Side-chain edits in a nanobody against MbcA

The target was the antitoxin MbcA of Mycobacterium tuberculosis: MGVNVLASTVSGAIERLGLTYEEVGDIVDASPRSVARWTAGQVVPQRLNKQRLIELAYVADALAEVLPRDQANVWMFSPNRLLEHRKPADLVRDGEYQRVLALIDAMAEGVFV

The starting binder was a nanobody (VHH): ELQLVESGGGLVQAGGSLTVSCAASGDIFILFRMGWSRQAPGKERELVAEINVIGRTTYADTVKGRFTISRDNAKNTLYLQMNSLKPEDTAMYYCAARLALGPGGFDHWGQGTQVTVSG

The site was a mostly helical surface. The binder's CDR1 loop lay against target Val5, Leu6, Thr9, Ile54 and Tyr58, CDR2 met Tyr58 and the acidic Asp61, Glu65 and Asp105, and CDR3 reached a patch lined by Gly12, Ala13, Ala57 and Ala60. Numbering is sequential along each chain and follows no antibody scheme. All structures and changes in binding were computed from modelled interfaces, and none was measured. Each mutant was built on the best design so far, called the reference, and compared with it.

The first mutant, I30V, shortened a CDR1 isoleucine that rested on target Ile54 and Tyr58. It was predicted to bind more tightly and became the reference. Val30 only grazed those residues, so the contacts did not explain the gain.

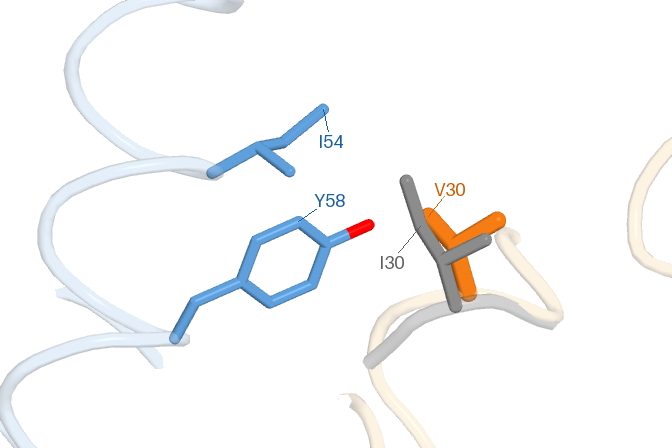
I30V beside target Ile54 and Tyr58, with the old side chain gray, the new one orange and target residues blue. Only one of the repeated predictions is pictured each time, with dashes for its possible hydrogen bonds; the text counts only contacts that most of the models share.

In I28T+V30E+L31I, the old Ile28 had touched target Gly2 and Leu6, Val30 had grazed Ile54 and Tyr58, and Leu31 had lain against Val5, Thr9 and Ile54. This mutant was predicted to bind more tightly, and all three edits were carried forward. Thr28 met target Met1, Lys50 and Ile54 and hydrogen-bonded to Lys50, Glu30 remained peripheral, and Ile31 retained Thr9 and Ile54. Binder Asp27 gained a hydrogen bond to the target's Gly2 backbone, and binder Leu99 reached Val5. The new hydrogen bonds may have seated CDR1 better, although no single edit could be credited.

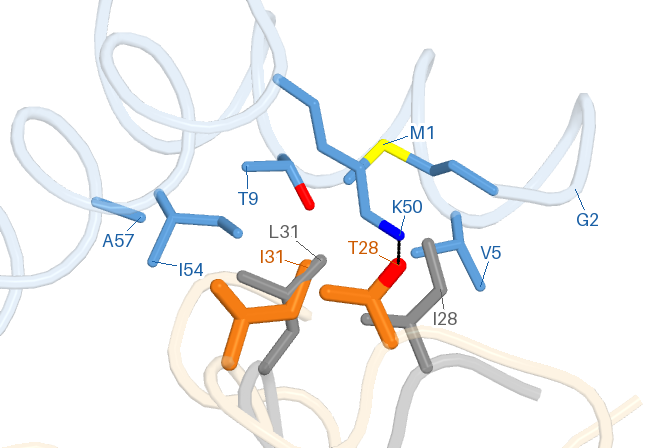
L31I and I28T with target Met1, Gly2, Val5, Thr9, Lys50 and Ile54.

E30S replaced the glutamate that skimmed target Ile54 and Tyr58. Predicted binding was essentially unchanged, and the reference kept Glu30. Ser30 hydrogen-bonded to target Tyr58 and binder Asn52 to Glu65, while binder Ala100 lost contact with Asp61. Hydrogen bonds to a partner often just replace those to water, which may be why these brought no net gain.

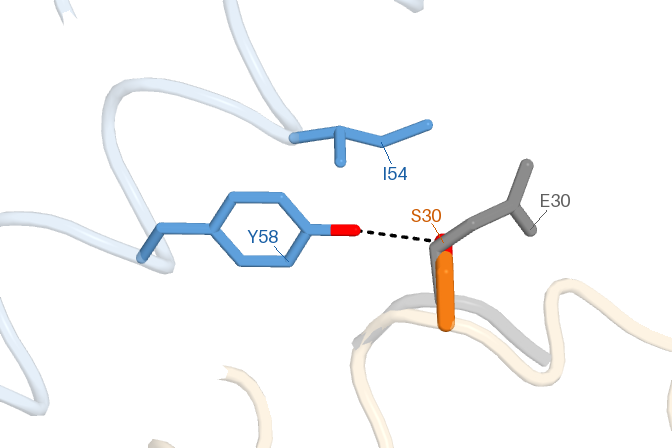
E30S beside target Ile54 and Tyr58.

L101A trimmed the CDR3 leucine that sat among target Thr9, Gly12, Ala13, Arg16, Ala57, Ala60 and Asp61. The mutant was predicted to bind far more weakly and was dropped. It could not be placed reliably on the target. Glycine and alanine leave hollows on helix surfaces, and leucine probably filled one that a methyl group could not.

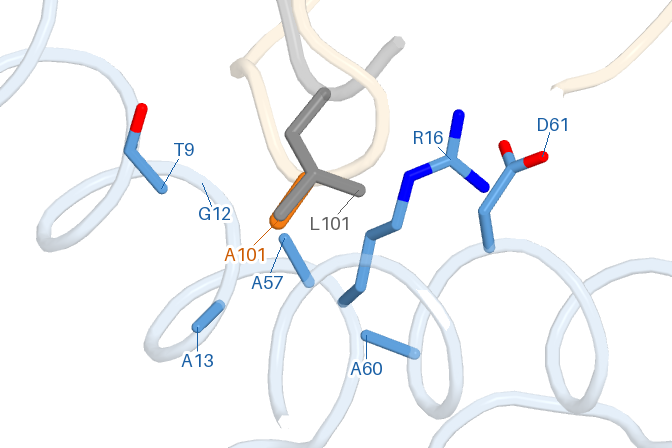
L101A with target Thr9, Gly12, Ala13, Arg16, Ala57, Ala60 and Asp61.

Binder Asp27, changed next in D27L, had hydrogen-bonded to the backbone of target Gly2 and touched Val5. Much weaker binding was predicted, so the aspartate stayed. The modelled arrangement was uncertain, but a leucine side chain cannot accept a hydrogen bond, and the edit plausibly released the target's amino terminus.

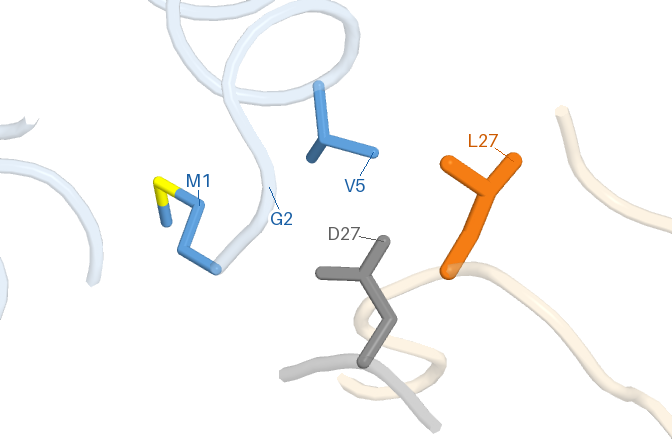
D27L near target Met1, Gly2 and Val5.

E30F+V53K+L101D altered all three loops. Glu30 had brushed target Ile54 and Tyr58, Val53 had rested on Tyr58 and Asp61, and Leu101 had occupied the hollow. The combination was predicted to bind far more weakly and was discarded. No dependable complex emerged. Burying a carboxylate in a largely nonpolar hollow beside target Asp61 would probably be costly, though the other edits may have contributed.

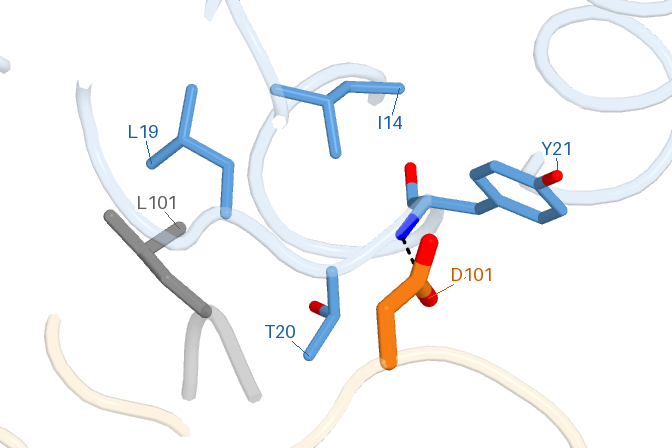
L101D with target Ile14, Leu19, Thr20 and Tyr21, the old binder overlaid on the new pose.

R33N exchanged a binder arginine that formed salt bridges with target Asp61 and Glu65. This mutant was predicted to bind slightly more tightly and became the reference. Asn33 made no steady target contact, while the backbone of binder Glu30 gained a hydrogen bond to Tyr58. Binder Arg98 no longer lay near the like-charged target Arg16, and binder Ala100 lost its backbone hydrogen bond to Arg16 and its packing against Asp61. Reduced repulsion and the new bond may have narrowly outweighed the losses.

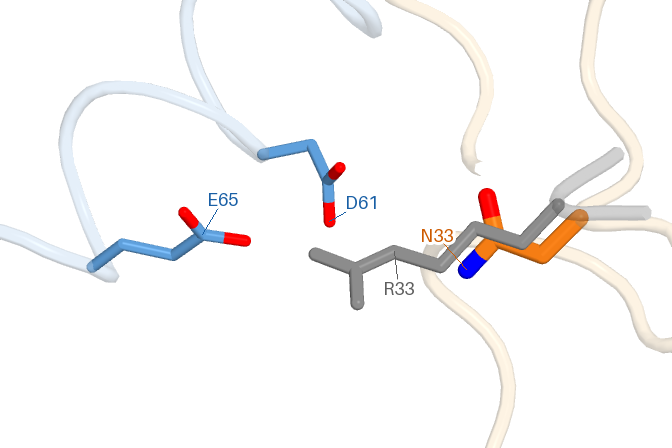
R33N beside target Asp61 and Glu65.

In T28V+V53T+R56L, the old Thr28 had hydrogen-bonded to target Lys50, Val53 had rested on Tyr58, and Arg56 had formed salt bridges with Glu65 and Asp105. Predicted binding fell sharply, and the edits were set aside. The mutant had no trustworthy placement. Each edit plausibly spoiled a chemical match, two by removing polar partners and one by adding a hydroxyl at a nonpolar contact, but their effects could not be separated.

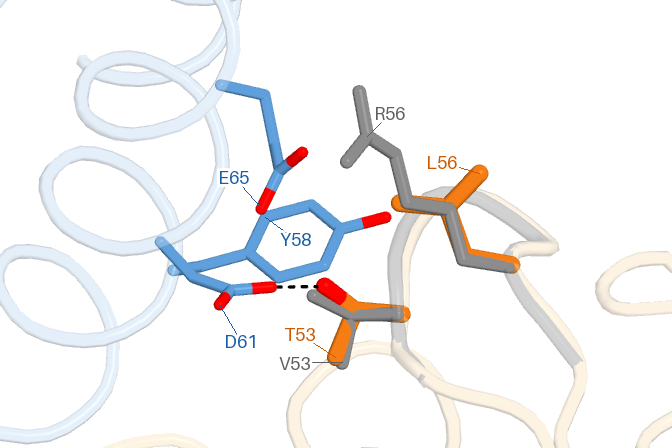
V53T and R56L with target Tyr58, Asp61 and Glu65, the old binder overlaid on the new pose.

F32W enlarged a CDR1 phenylalanine that only brushed target Val5. With tryptophan there, the nanobody was predicted to bind much more weakly, and Phe32 was retained. The position of the binder became uncertain. So slight a contact could hardly explain this, and the ring may instead have supported the loop's own shape.

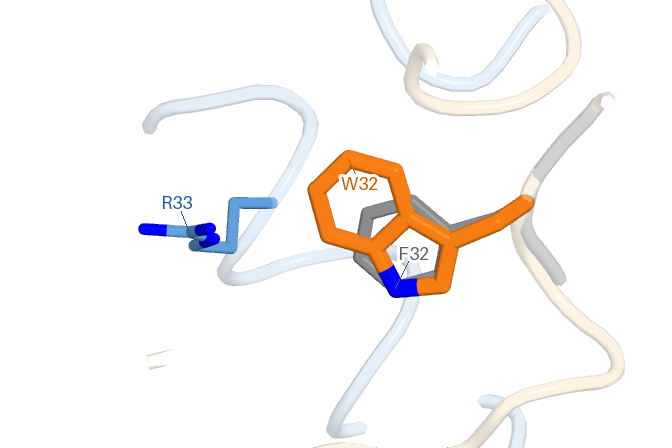
F32W with target Arg33, the old binder overlaid on the new pose.

Next came E30G+I54V+A100E. Binder Glu30 had bonded to target Tyr58 through its backbone, binder Ile54 had leaned on the same tyrosine, and Ala100 had skimmed Arg16 and Asp61. The mutant was predicted to bind far more weakly and was not kept. Without a reliable structure, a more flexible CDR1, reduced packing on Tyr58 and repulsion from Asp61 all remained possible causes.

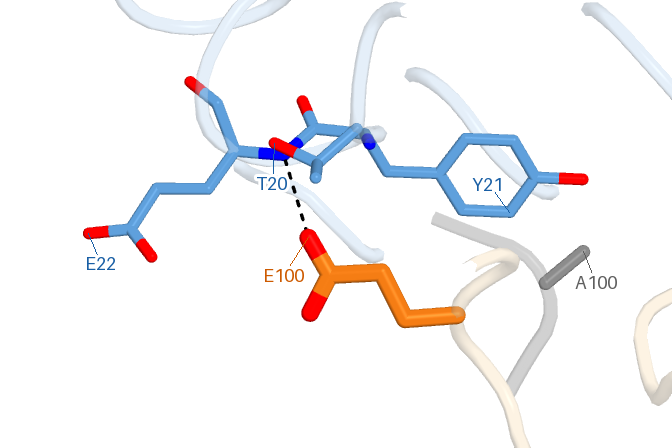
A100E with target Thr20, Tyr21 and Glu22, the old binder overlaid on the new pose.

F32Y added a hydroxyl to the ring that brushed target Val5. Weaker binding was predicted, and the reference stood. Tyr32 still grazed Val5, but binder Asp27 lost its hold on Gly2 and Val5, and Thr28 lost Met1. Binder Ile54 gained contact with target Ala62, while Arg98 again approached target Arg16. As with tryptophan, the larger side chain may have disturbed CDR1.

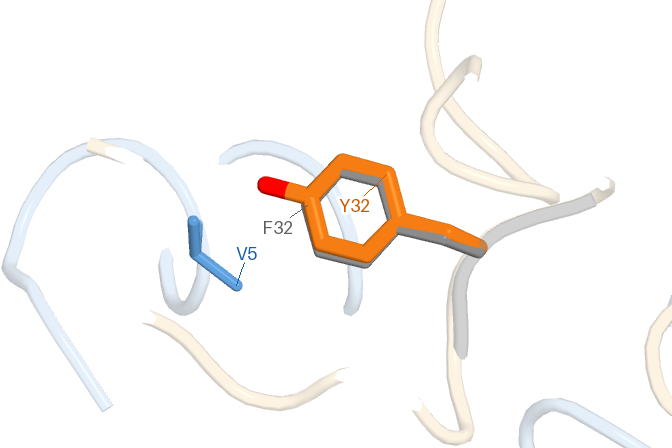
F32Y beside target Val5.

L101A was then made in the reference carrying Asn33, where the leucine filled the hollow and its backbone hydrogen-bonded to target Arg16. The mutant was predicted to bind more weakly and was rejected. This time it could be placed. Ala101 made backbone hydrogen bonds to Arg16 and Asp61 but packed only against Gly12, Ala13 and Ala57. In CDR1, Thr28 left target Lys50 and Ile54 to bond with the Met1 backbone, Glu30 formed a salt bridge with Lys50, and Ile31 touched Met1. These additions apparently could not repay an underfilled hollow.

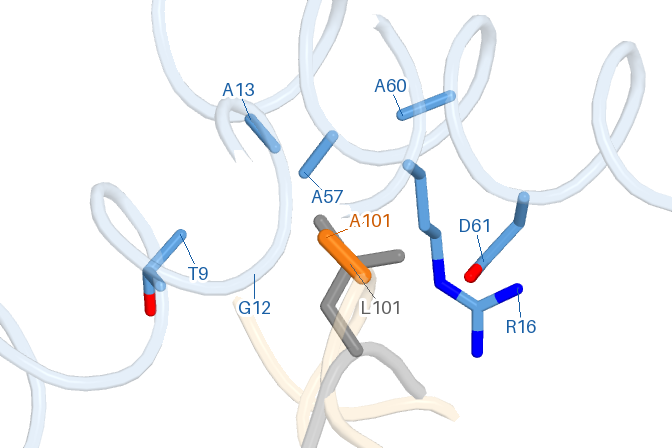
L101A with target Gly12, Ala13, Arg16, Ala57 and Asp61.

T28L replaced the threonine that touched target Met1 and Ile54 and hydrogen-bonded to Lys50. The prediction was for far weaker binding, so Thr28 remained. No convincing complex was found. Loss of the hydroxyl was probably only part of the cause, since earlier designs had accommodated isoleucine here. Leucine also lacks the branch next to the backbone that threonine and isoleucine share.

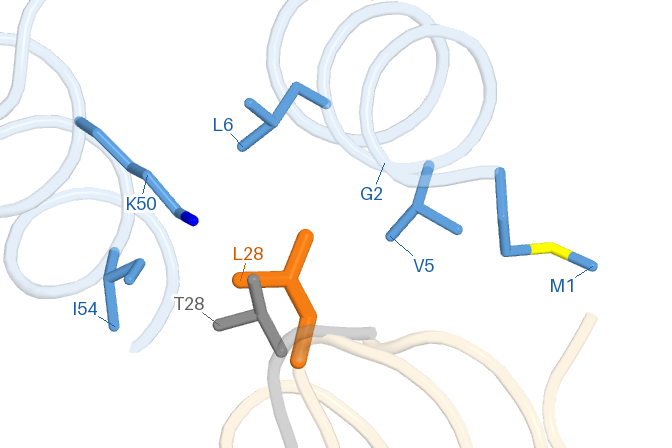
T28L with target Met1, Gly2, Val5, Leu6, Lys50 and Ile54.

In E30S+L99A+L101A, the Glu30 backbone had bonded to target Tyr58, Leu99 had covered Val5 and Ser8, and Leu101 had filled the hollow. This mutant was predicted to bind more weakly and was left behind. Ser30 only grazed target Ile54, Ala99 skimmed Val5, Ser8 and Thr9, and binder Ile31 reached Met1 and Leu53. Ala101 and Thr28 behaved as in the preceding L101A mutant, suggesting that this edit could account for much of the loss.

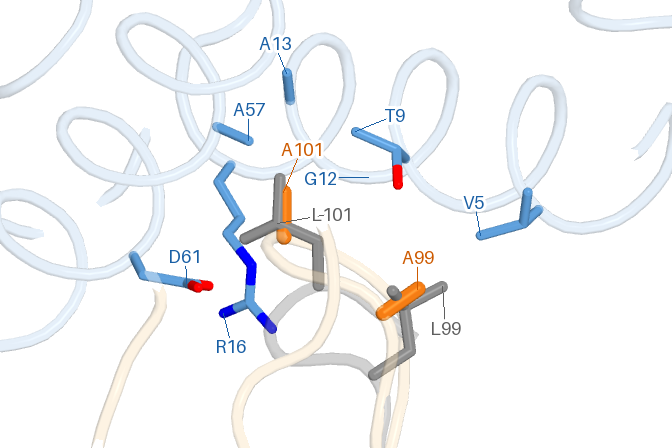
L101A and L99A with target Val5, Thr9, Gly12, Ala13, Arg16, Ala57 and Asp61.

F32Y+R56Y+L101N changed the ring near target Val5, the arginine paired with Glu65 and Asp105, and the leucine in the hollow. Binding was predicted to be much weaker, and none of the edits was adopted. The binder's placement was unreliable. F32Y had been unfavorable alone, and losing the salt bridges and putting an amide in the hollow probably added to the cost.

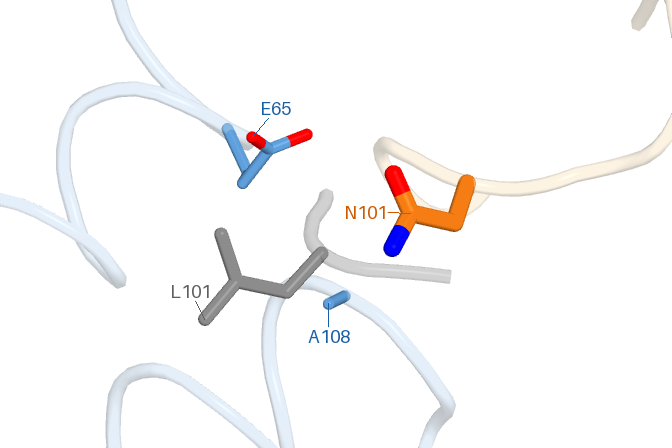
L101N with target Glu65 and Ala108, the old binder overlaid on the new pose.

In D27H+L99Q+L101M, the old Asp27 had touched target Met1 and Val5 and bonded to Gly2, Leu99 had lain on Val5 and Ser8, and Leu101 had occupied the hollow. The mutant was predicted to bind far more weakly, leaving the reference unchanged. Its contacts could not be assigned with confidence. Both CDR1 and CDR3 may have lost their grip, so methionine at position 101 could not be judged separately.

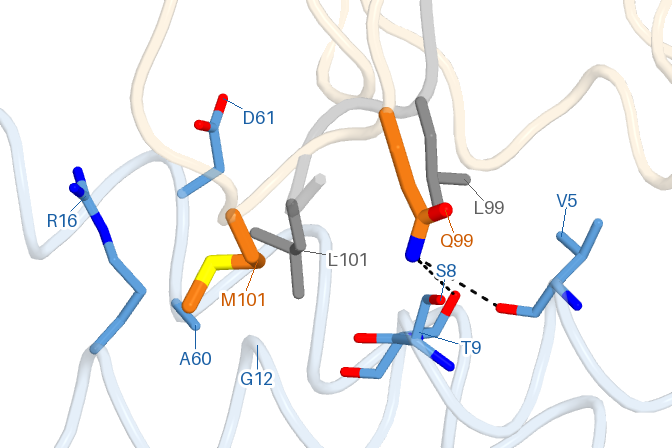
L101M and L99Q with target Val5, Ser8, Thr9, Gly12, Arg16, Ala60 and Asp61.

The best design overall carried I28T+I30E+L31I+R33N. It was predicted to bind far more tightly than the starting nanobody, with moderate confidence in the modelled interface. Its sequence was: ELQLVESGGGLVQAGGSLTVSCAASGDTFEIFNMGWSRQAPGKERELVAEINVIGRTTYADTVKGRFTISRDNAKNTLYLQMNSLKPEDTAMYYCAARLALGPGGFDHWGQGTQVTVSG

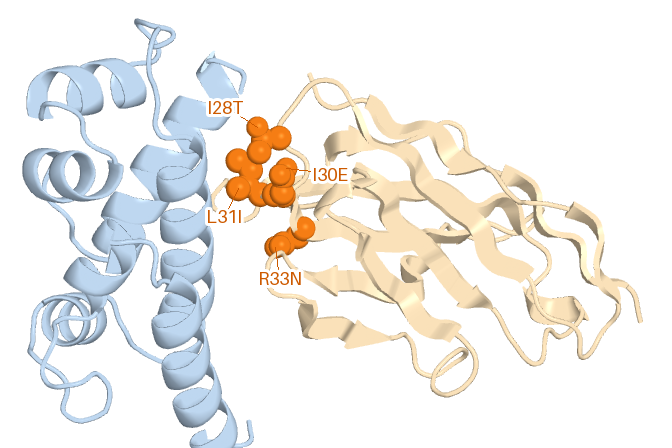
The final complex, with the target pale blue, the binder pale orange and side chains that differ from the start shown as orange spheres.

Against this face of MbcA, the predictions favored leucine at binder position 101 to fill the hollow around target Gly12, Ala13, Ala57 and Ala60. In CDR1 they favored compact polar side chains, Asp27 for the target's Gly2 backbone and Thr28 for Lys50. Other contacts were retained but never tested singly: aliphatic Ile31 and Leu99 around target Val5, binder Val53 and Ile54 against Tyr58, and positively charged Arg56 opposite Glu65 and Asp105. Binder position 30 accepted glutamate or serine about equally, and position 33 did not need its salt bridges. The edits to avoid, by these predictions, were alanine and probably polar residues at position 101, leucine at 27 or 28, and rings larger than phenylalanine at 32.